# A nanobody against an FHA domain-containing protein

The target is an FHA domain-containing protein from Chloroflexota, possibly just one domain of it, and the binder is a nanobody.

Target sequence: MAHMEEISPMPLNHKPAHLVVLASGQSIPLDAPPMTVGRRDDTQIVPYPDINFNDRSVGRRHAIIDKQEGYTIEDLNTPNGTRLNSVLLTPKQKYPLHDGDILKFGAVQVRFEHEL

Starting nanobody: QVKLEESGGGLVQAGRSLRLSCAASEHLFSLRVMGWFRQAPGKERESVAVINIGNGKTSYADSVKGRFTISRDNAKKTLYLQMNSLKPEDTAVYYCAAREKGYFEFDSWGQGTQVTVSS

Modelled complex:
Amino acid sequence: MAHMEEISPMPLNHKPAHLVVLASGQSIPLDAPPMTVGRRDDTQIVPYPDINFNDRSVGRRHAIIDKQEGYTIEDLNTPNGTRLNSVLLTPKQKYPLHDGDILKFGAVQVRFEHEL
Amino acid sequence: QVKLEESGGGLVQAGRSLRLSCAASEHLFSLRVMGWFRQAPGKERESVAVINIGNGKTSYADSVKGRFTISRDNAKKTLYLQMNSLKPEDTAVYYCAAREKGYFEFDSWGQGTQVTVSS
């Protein structure tokens, strides 16, 4: 008697995380890491960030969000910095992100969401 | 360094269409972000359309939304720009570009192809 496998294995953690902008509720999928965060100039050849916040407190080249085993955030040494759960990040260091974390890019606040 | 080669430019009557192609020397996934840019005489180079290769998301300049479509064929290592309802103000040299090594800069560029739209 042959048994067929009726249930395909479901990959764990294959859904991308999101950033949810707290002021607007806008959801930004993190579906092509590494993804860059910044503020685009109106003339717009350089810089060209993947995630654009039109807010003067956000650096033109503000941060990188990457994924290896899990998601990480790295501030690129910006004047107003990046905060993770109210803690100012050391520039150029990578910090892990977990579901529910609050990031602040200058004055722009987002929640990191990663549903299992 | 990736080599990018544009084709499909030419002289076209207003209201007609052209399709530009950009052949890449490497698989597009290694390039992450690609785009079409243009420069008209006496003007600065401007973005026209950009695509994130990893997720397929696109963005367009306001002046071309609804008329131009960026797309790609990963198997052929080719980026496309479909240009419909062409206007004389679309006349420019069109460049294919990729963000190959930088995180914020398009650092690989084709030589450009001329598009001329007559009234």

Residues are numbered sequentially along each chain, without antibody numbering. All structures and changes in binding are predictions, not measurements.

The nanobody initially sits mainly against the target's I45–D50 loop. Binder V50 and F106 flank target Y48, while framework residues F37 and W109 cover target I45. CDR3 places F104 among target T36, P47, P49, R61 and L76, and CDR2 reaches target P29, D31 and A32. Each round is compared with the parent sequence, the best design so far.

## CDR2 and the loops beside it

Round 1 combines G54T and N55R in CDR2 with F106Y in CDR3, and predicted binding is far weaker. In the parent, G54 grazes target A32, N55 hydrogen-bonds to target D31, and F106 lies against target Y48. All three substitutions add bulk, but the variant has no reliable pose to show which matters.

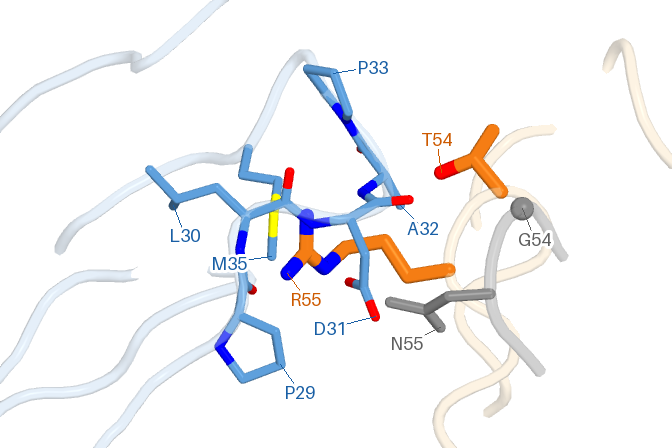
N55R and G54T on the parent's pose near target D31 and A32, with old side chains gray, new ones orange and target residues blue. Throughout, dashed lines are the polar contacts of just the one model drawn; the text follows the consensus of the predictions, so the two can differ.

In round 2, R32V in CDR1, K57H in CDR2 and E105V in CDR3 rank far worse. Binder R32 originally skims target P34, K57 rests on target P29, and E105 forms a salt bridge with target R61. Valine cannot keep that bridge, a possible cost, though the new arrangement is uncertain.

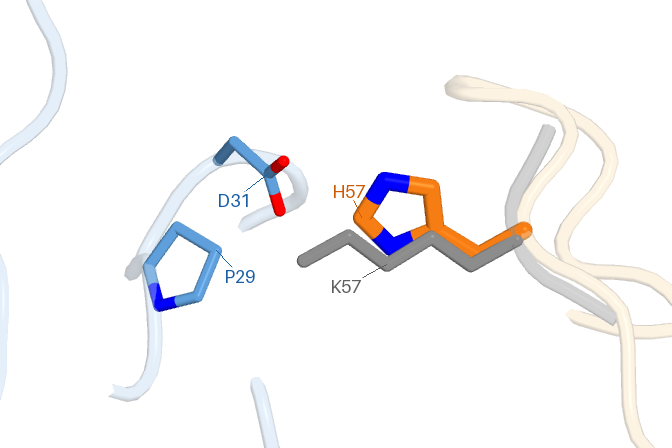
K57H, overlaid on the parent's pose, with target P29 and D31.

Round 3 makes N55R alone, and the variant comes out behind in the prediction, without a dependable pose. Arginine could in principle pair with target D31, but the shorter asparagine may better fit the space against D31 and A32.

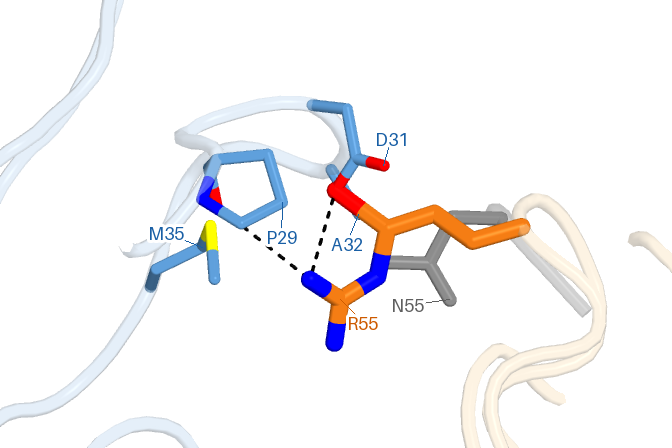
N55R with target P29, D31, A32 and M35.

## CDR3 and the surface around target Y48

With F104Y, round 4 is expected to yield a much weaker binder. The parent's phenylalanine nestles among target prolines, L76 and R61, while its backbone hydrogen-bonds to that of target Y48. Adding only a hydroxyl leaves the complex ill defined, suggesting little room for a larger or more polar ring.

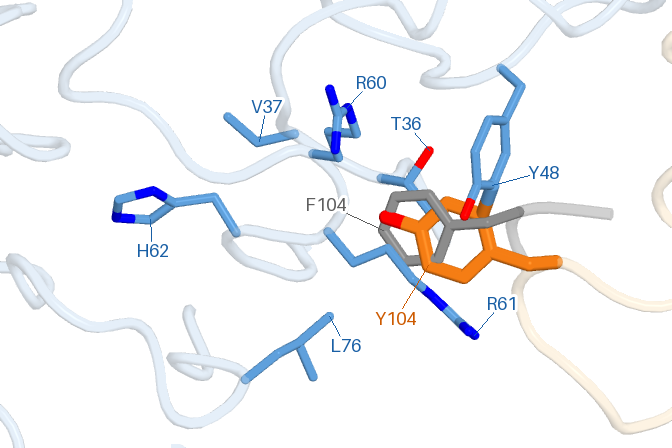
F104Y with target T36, V37, Y48, R61 and L76.

Round 5 brings V50F in CDR2 together with R99L and F104T, and ranks far worse. It enlarges a valine touching target Y48, removes the charge that R99 pairs with target D50, and takes away the F104 ring. Any of these could explain why no convincing complex emerges.

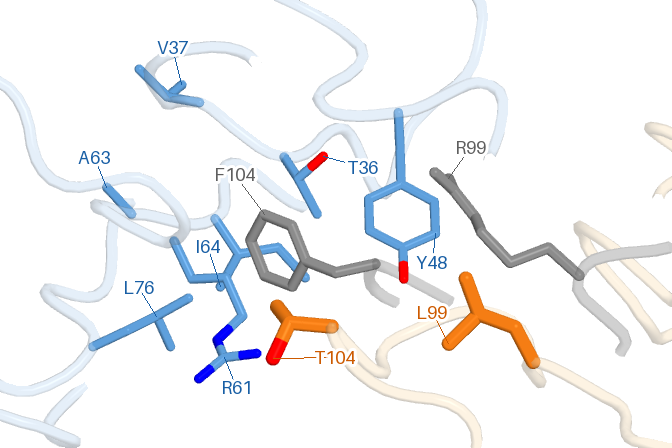
F104T and R99L with target T36, Y48, R61 and L76.

Predicted binding is also much weaker for round 6's K57R, F104L and F106Y. These conservative substitutions alter side chains resting on target P29, the patch around L76, and Y48, respectively. Leucine may not replace a flat ring well, but the placement is unreliable and its effect is not isolated.

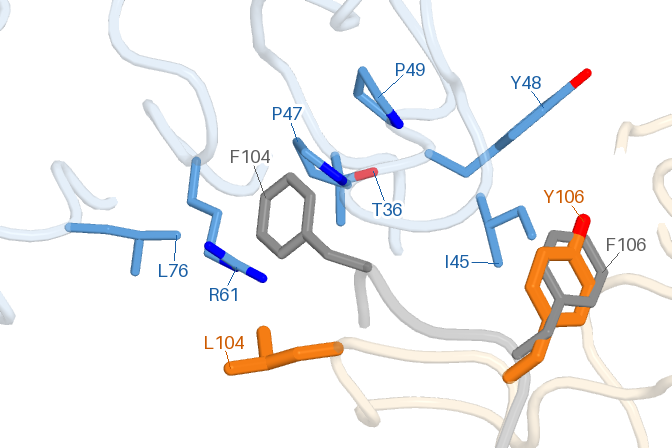
F104L and F106Y, overlaid on the parent's pose, with target P47, Y48, P49 and L76.

Round 7, carrying N55D, R99Q and F104Y, falls far behind in the prediction and finds no settled pose. Aspartate could repel target D31, and glutamine cannot form the salt bridge to target D50. F104Y is damaging by itself, so those costs remain conjectural.

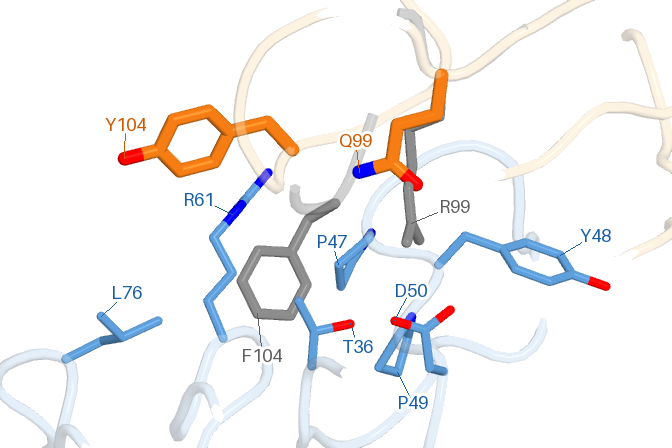
F104Y and R99Q, overlaid on the parent's pose, with target Y48, D50 and R61.

## The target's D31–T36 stretch and its neighbors

Round 8 introduces G54R in CDR2 and ranks about level with the parent. Where glycine only brushes target A32, arginine leans on it and hydrogen-bonds to the backbone of target P33. Ordering a flexible side chain may offset these gains, and the starting sequence stays the parent.

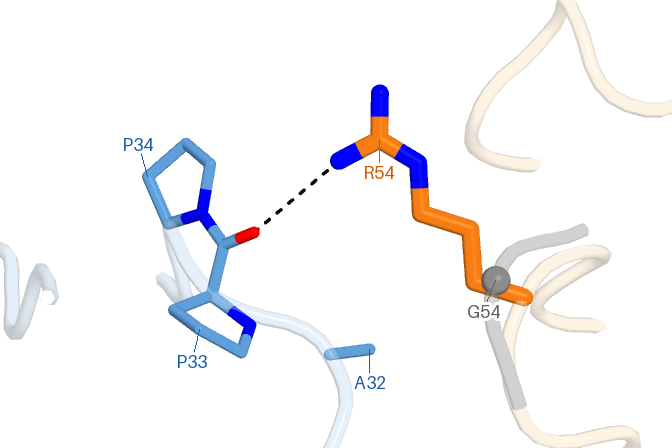
G54R with target A32, P33 and P34.

Round 9 makes K101P in CDR3, and the variant is predicted to bind more tightly. Lysine has no lasting target contact, whereas proline sits against target P34 and may stiffen the loop. Binder R32 now hydrogen-bonds to the backbone of target A32, and binder V33 meets target Y48, while N55 and S59 lose their hydrogen bonds to target D31 and Y48. This variant becomes the parent sequence.

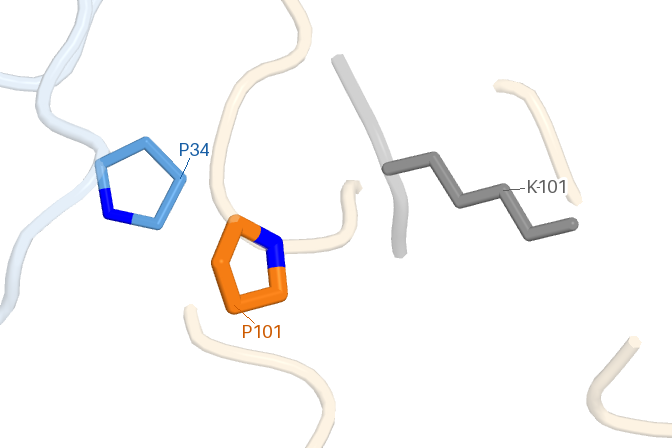
K101P beside target P34, with the old binder overlaid on the new pose.

In round 10, R32Q in CDR1 ranks far worse. In this parent, the arginine both engages target A32 and forms a salt bridge with target D50. Losing the charge may matter in this setting, although the variant's placement is too uncertain to tell.

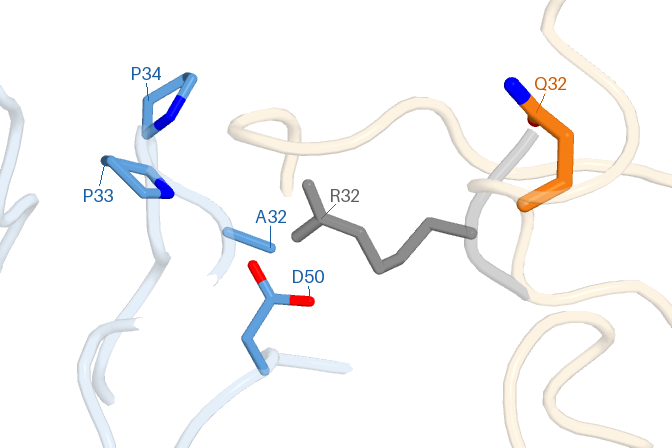
R32Q, overlaid on the parent's pose, with target A32, P34 and D50.

For F104W in round 11, predicted binding is far weaker. The phenylalanine now also reaches target V37, and its replacement gives no trustworthy complex. As with tyrosine, the likely difficulty is a larger ring in a snug site.

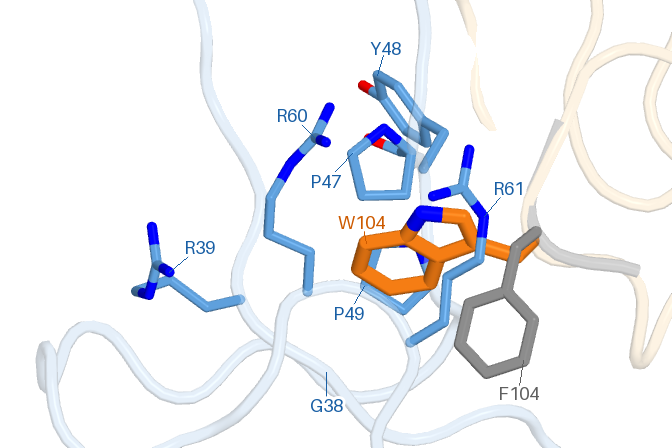
F104W, overlaid on the parent's pose, with target P47, Y48, P49 and R61.

Round 12 joins V50L, Y103V and F106Y, and comes out far behind in the prediction. Binder Y103 holds target T36 through its backbone, which valine could also do. Enlarging V50 and F106 may crowd target Y48 between them, but no clear pose confirms this.

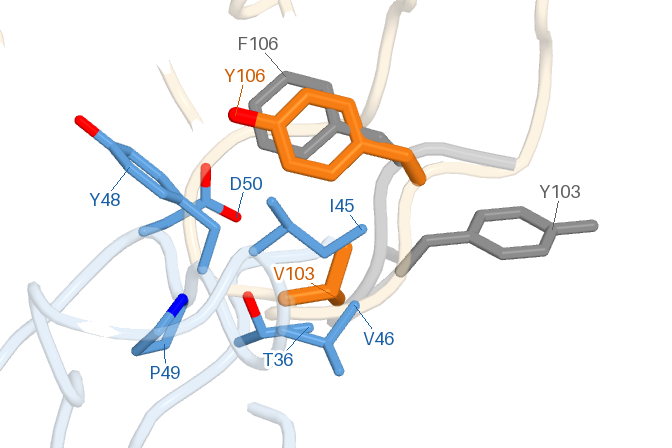
Y103V and F106Y, overlaid on the parent's pose, with target T36 and Y48.

Round 13's substitution is Y103R, and the variant is expected to be a stronger binder. Both residues make the same backbone hydrogen bond to target T36, so the contacts do not explain the gain. The arginine is carried forward.

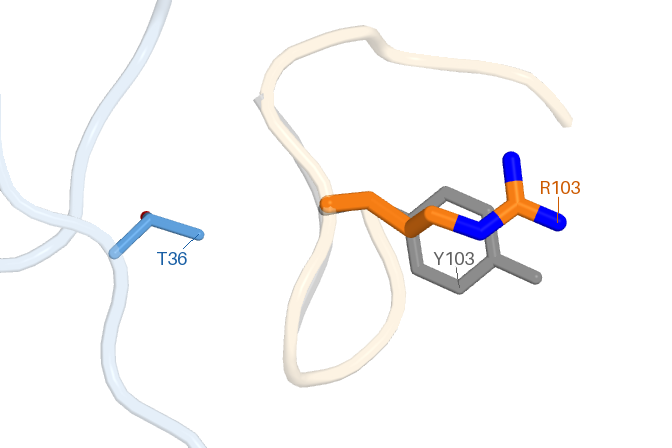
Y103R with target T36.

Round 14 combines N52R and G54V in CDR2 with the reversion R103Y, and ranks worse. Binder R52 gains a salt bridge with target D50 and a hydrogen bond to the backbone of target P49, both absent with asparagine, while V54 just grazes target A32. Undoing the previous round's substitution may outweigh these additions.

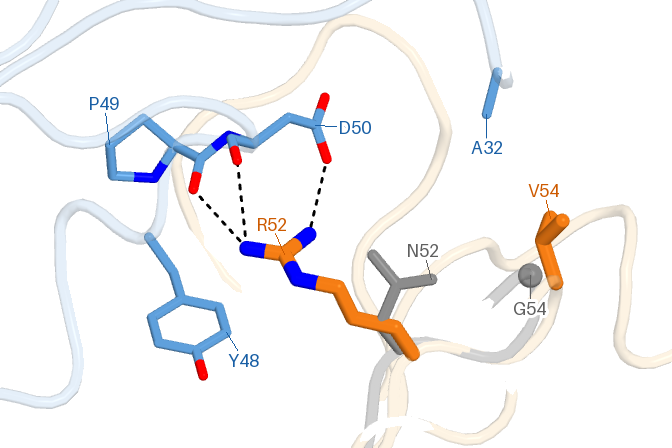
N52R and G54V with target A32, P49 and D50.

Round 15 brings R32Q and V33A in CDR1 together with G54V, and comes out ahead in the prediction. Glutamine keeps the arginine's hydrogen bonds to the backbone of target A32 and P34. Alanine gives up contact with target Y48, V54 settles against target A32, and N55 regains target D31. Unlike in round 10, the parent's R32 has no salt bridge to lose, which may explain why glutamine is now tolerated. All three substitutions are kept, though none can take sole credit.

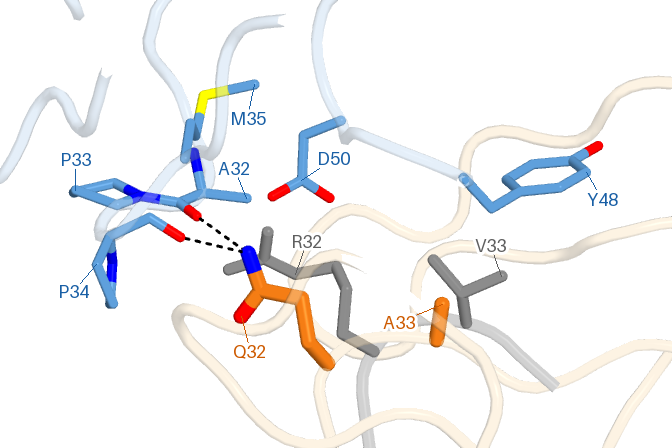
R32Q and V33A with target A32, P34, Y48 and D50.

In round 16, N55R, P101S and F106G give a variant predicted to bind far more weakly. They replace the side chains meeting target D31, P34 and Y48, respectively, and the pose becomes doubtful. Earlier rounds count against the first two, and glycine leaves no ring to cover Y48.

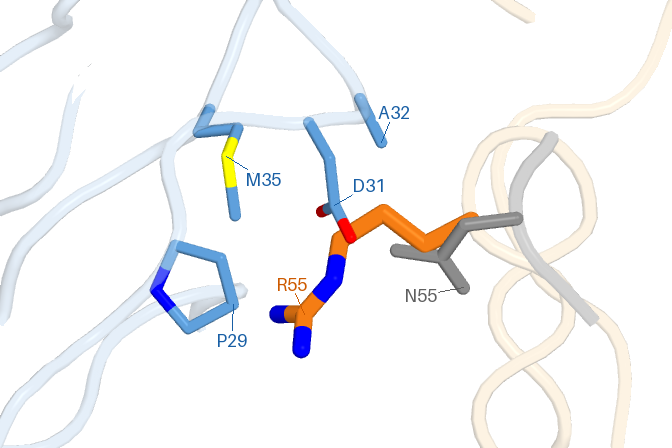
N55R, overlaid on the parent's pose, with target D31 and A32.

Round 17 makes F29S in CDR1 with N52R and G56S in CDR2, and predicted binding is stronger. Binder positions 29 and 56 make no steady target contact before or after. Where N52 only brushes target A32 and D50, R52 forms a salt bridge with target D31, a different partner from round 14. Binder V54 replaces N55 in packing against D31, Q32 leans on target D50, and G102 gains a backbone hydrogen bond with target P34. The salt bridge plausibly helps, but is not isolated. All three substitutions are retained.

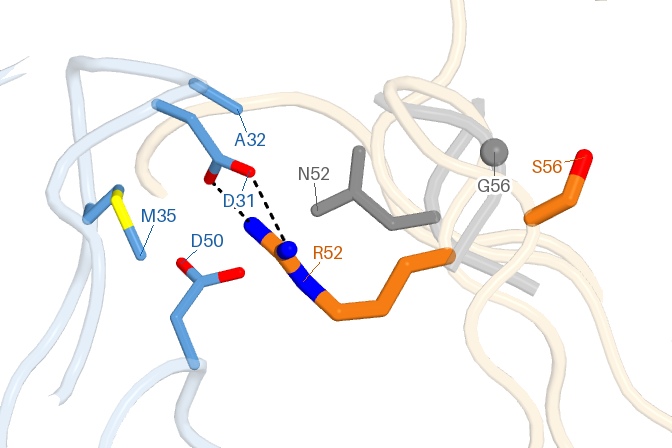
N52R and G56S with target D31, A32, M35 and D50.

## The whole interface

The round 17 design is the best overall. It carries F29S, R32Q, V33A, N52R, G54V, G56S, K101P and Y103R, has a confidently modelled interface, and ranks far better than the start.

Final nanobody: QVKLEESGGGLVQAGRSLRLSCAASEHLSSLQAMGWFRQAPGKERESVAVIRIVNSKTSYADSVKGRFTISRDNAKKTLYLQMNSLKPEDTAVYYCAAREPGRFEFDSWGQGTQVTVSS

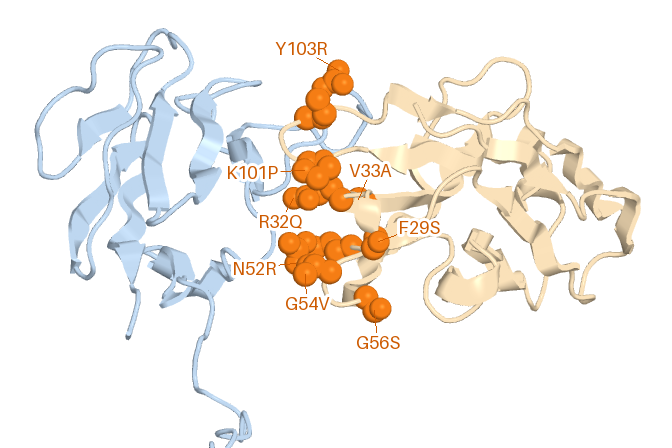
The final complex, with the target pale blue, the binder pale orange and side chains that differ from the start as orange spheres.

The predictions favor phenylalanine at binder position 104, with its backbone paired to target Y48. Tyrosine and tryptophan each rank far worse there. Around it, the best design keeps V50 and F106 against target Y48, F37 and W109 over target I45, and salt bridges from R99 to target D50 and from E105 to target R61. Variants altering V50, R99, E105 or F106 all fare badly, though always with other substitutions present.

The predicted gains lie mostly along target D31–T36. They favor proline at binder position 101 against target P34, and arginine at 103 for reasons the contacts leave open. In combination, they also favor a hydrogen-bonding glutamine at 32, a compact hydrophobic valine at 54, and arginine at 52 facing target D31, with asparagine kept at 55. The changes to avoid are enlarging the ring at 104, placing arginine at 55, and removing the charge at 32 while it pairs with target D50.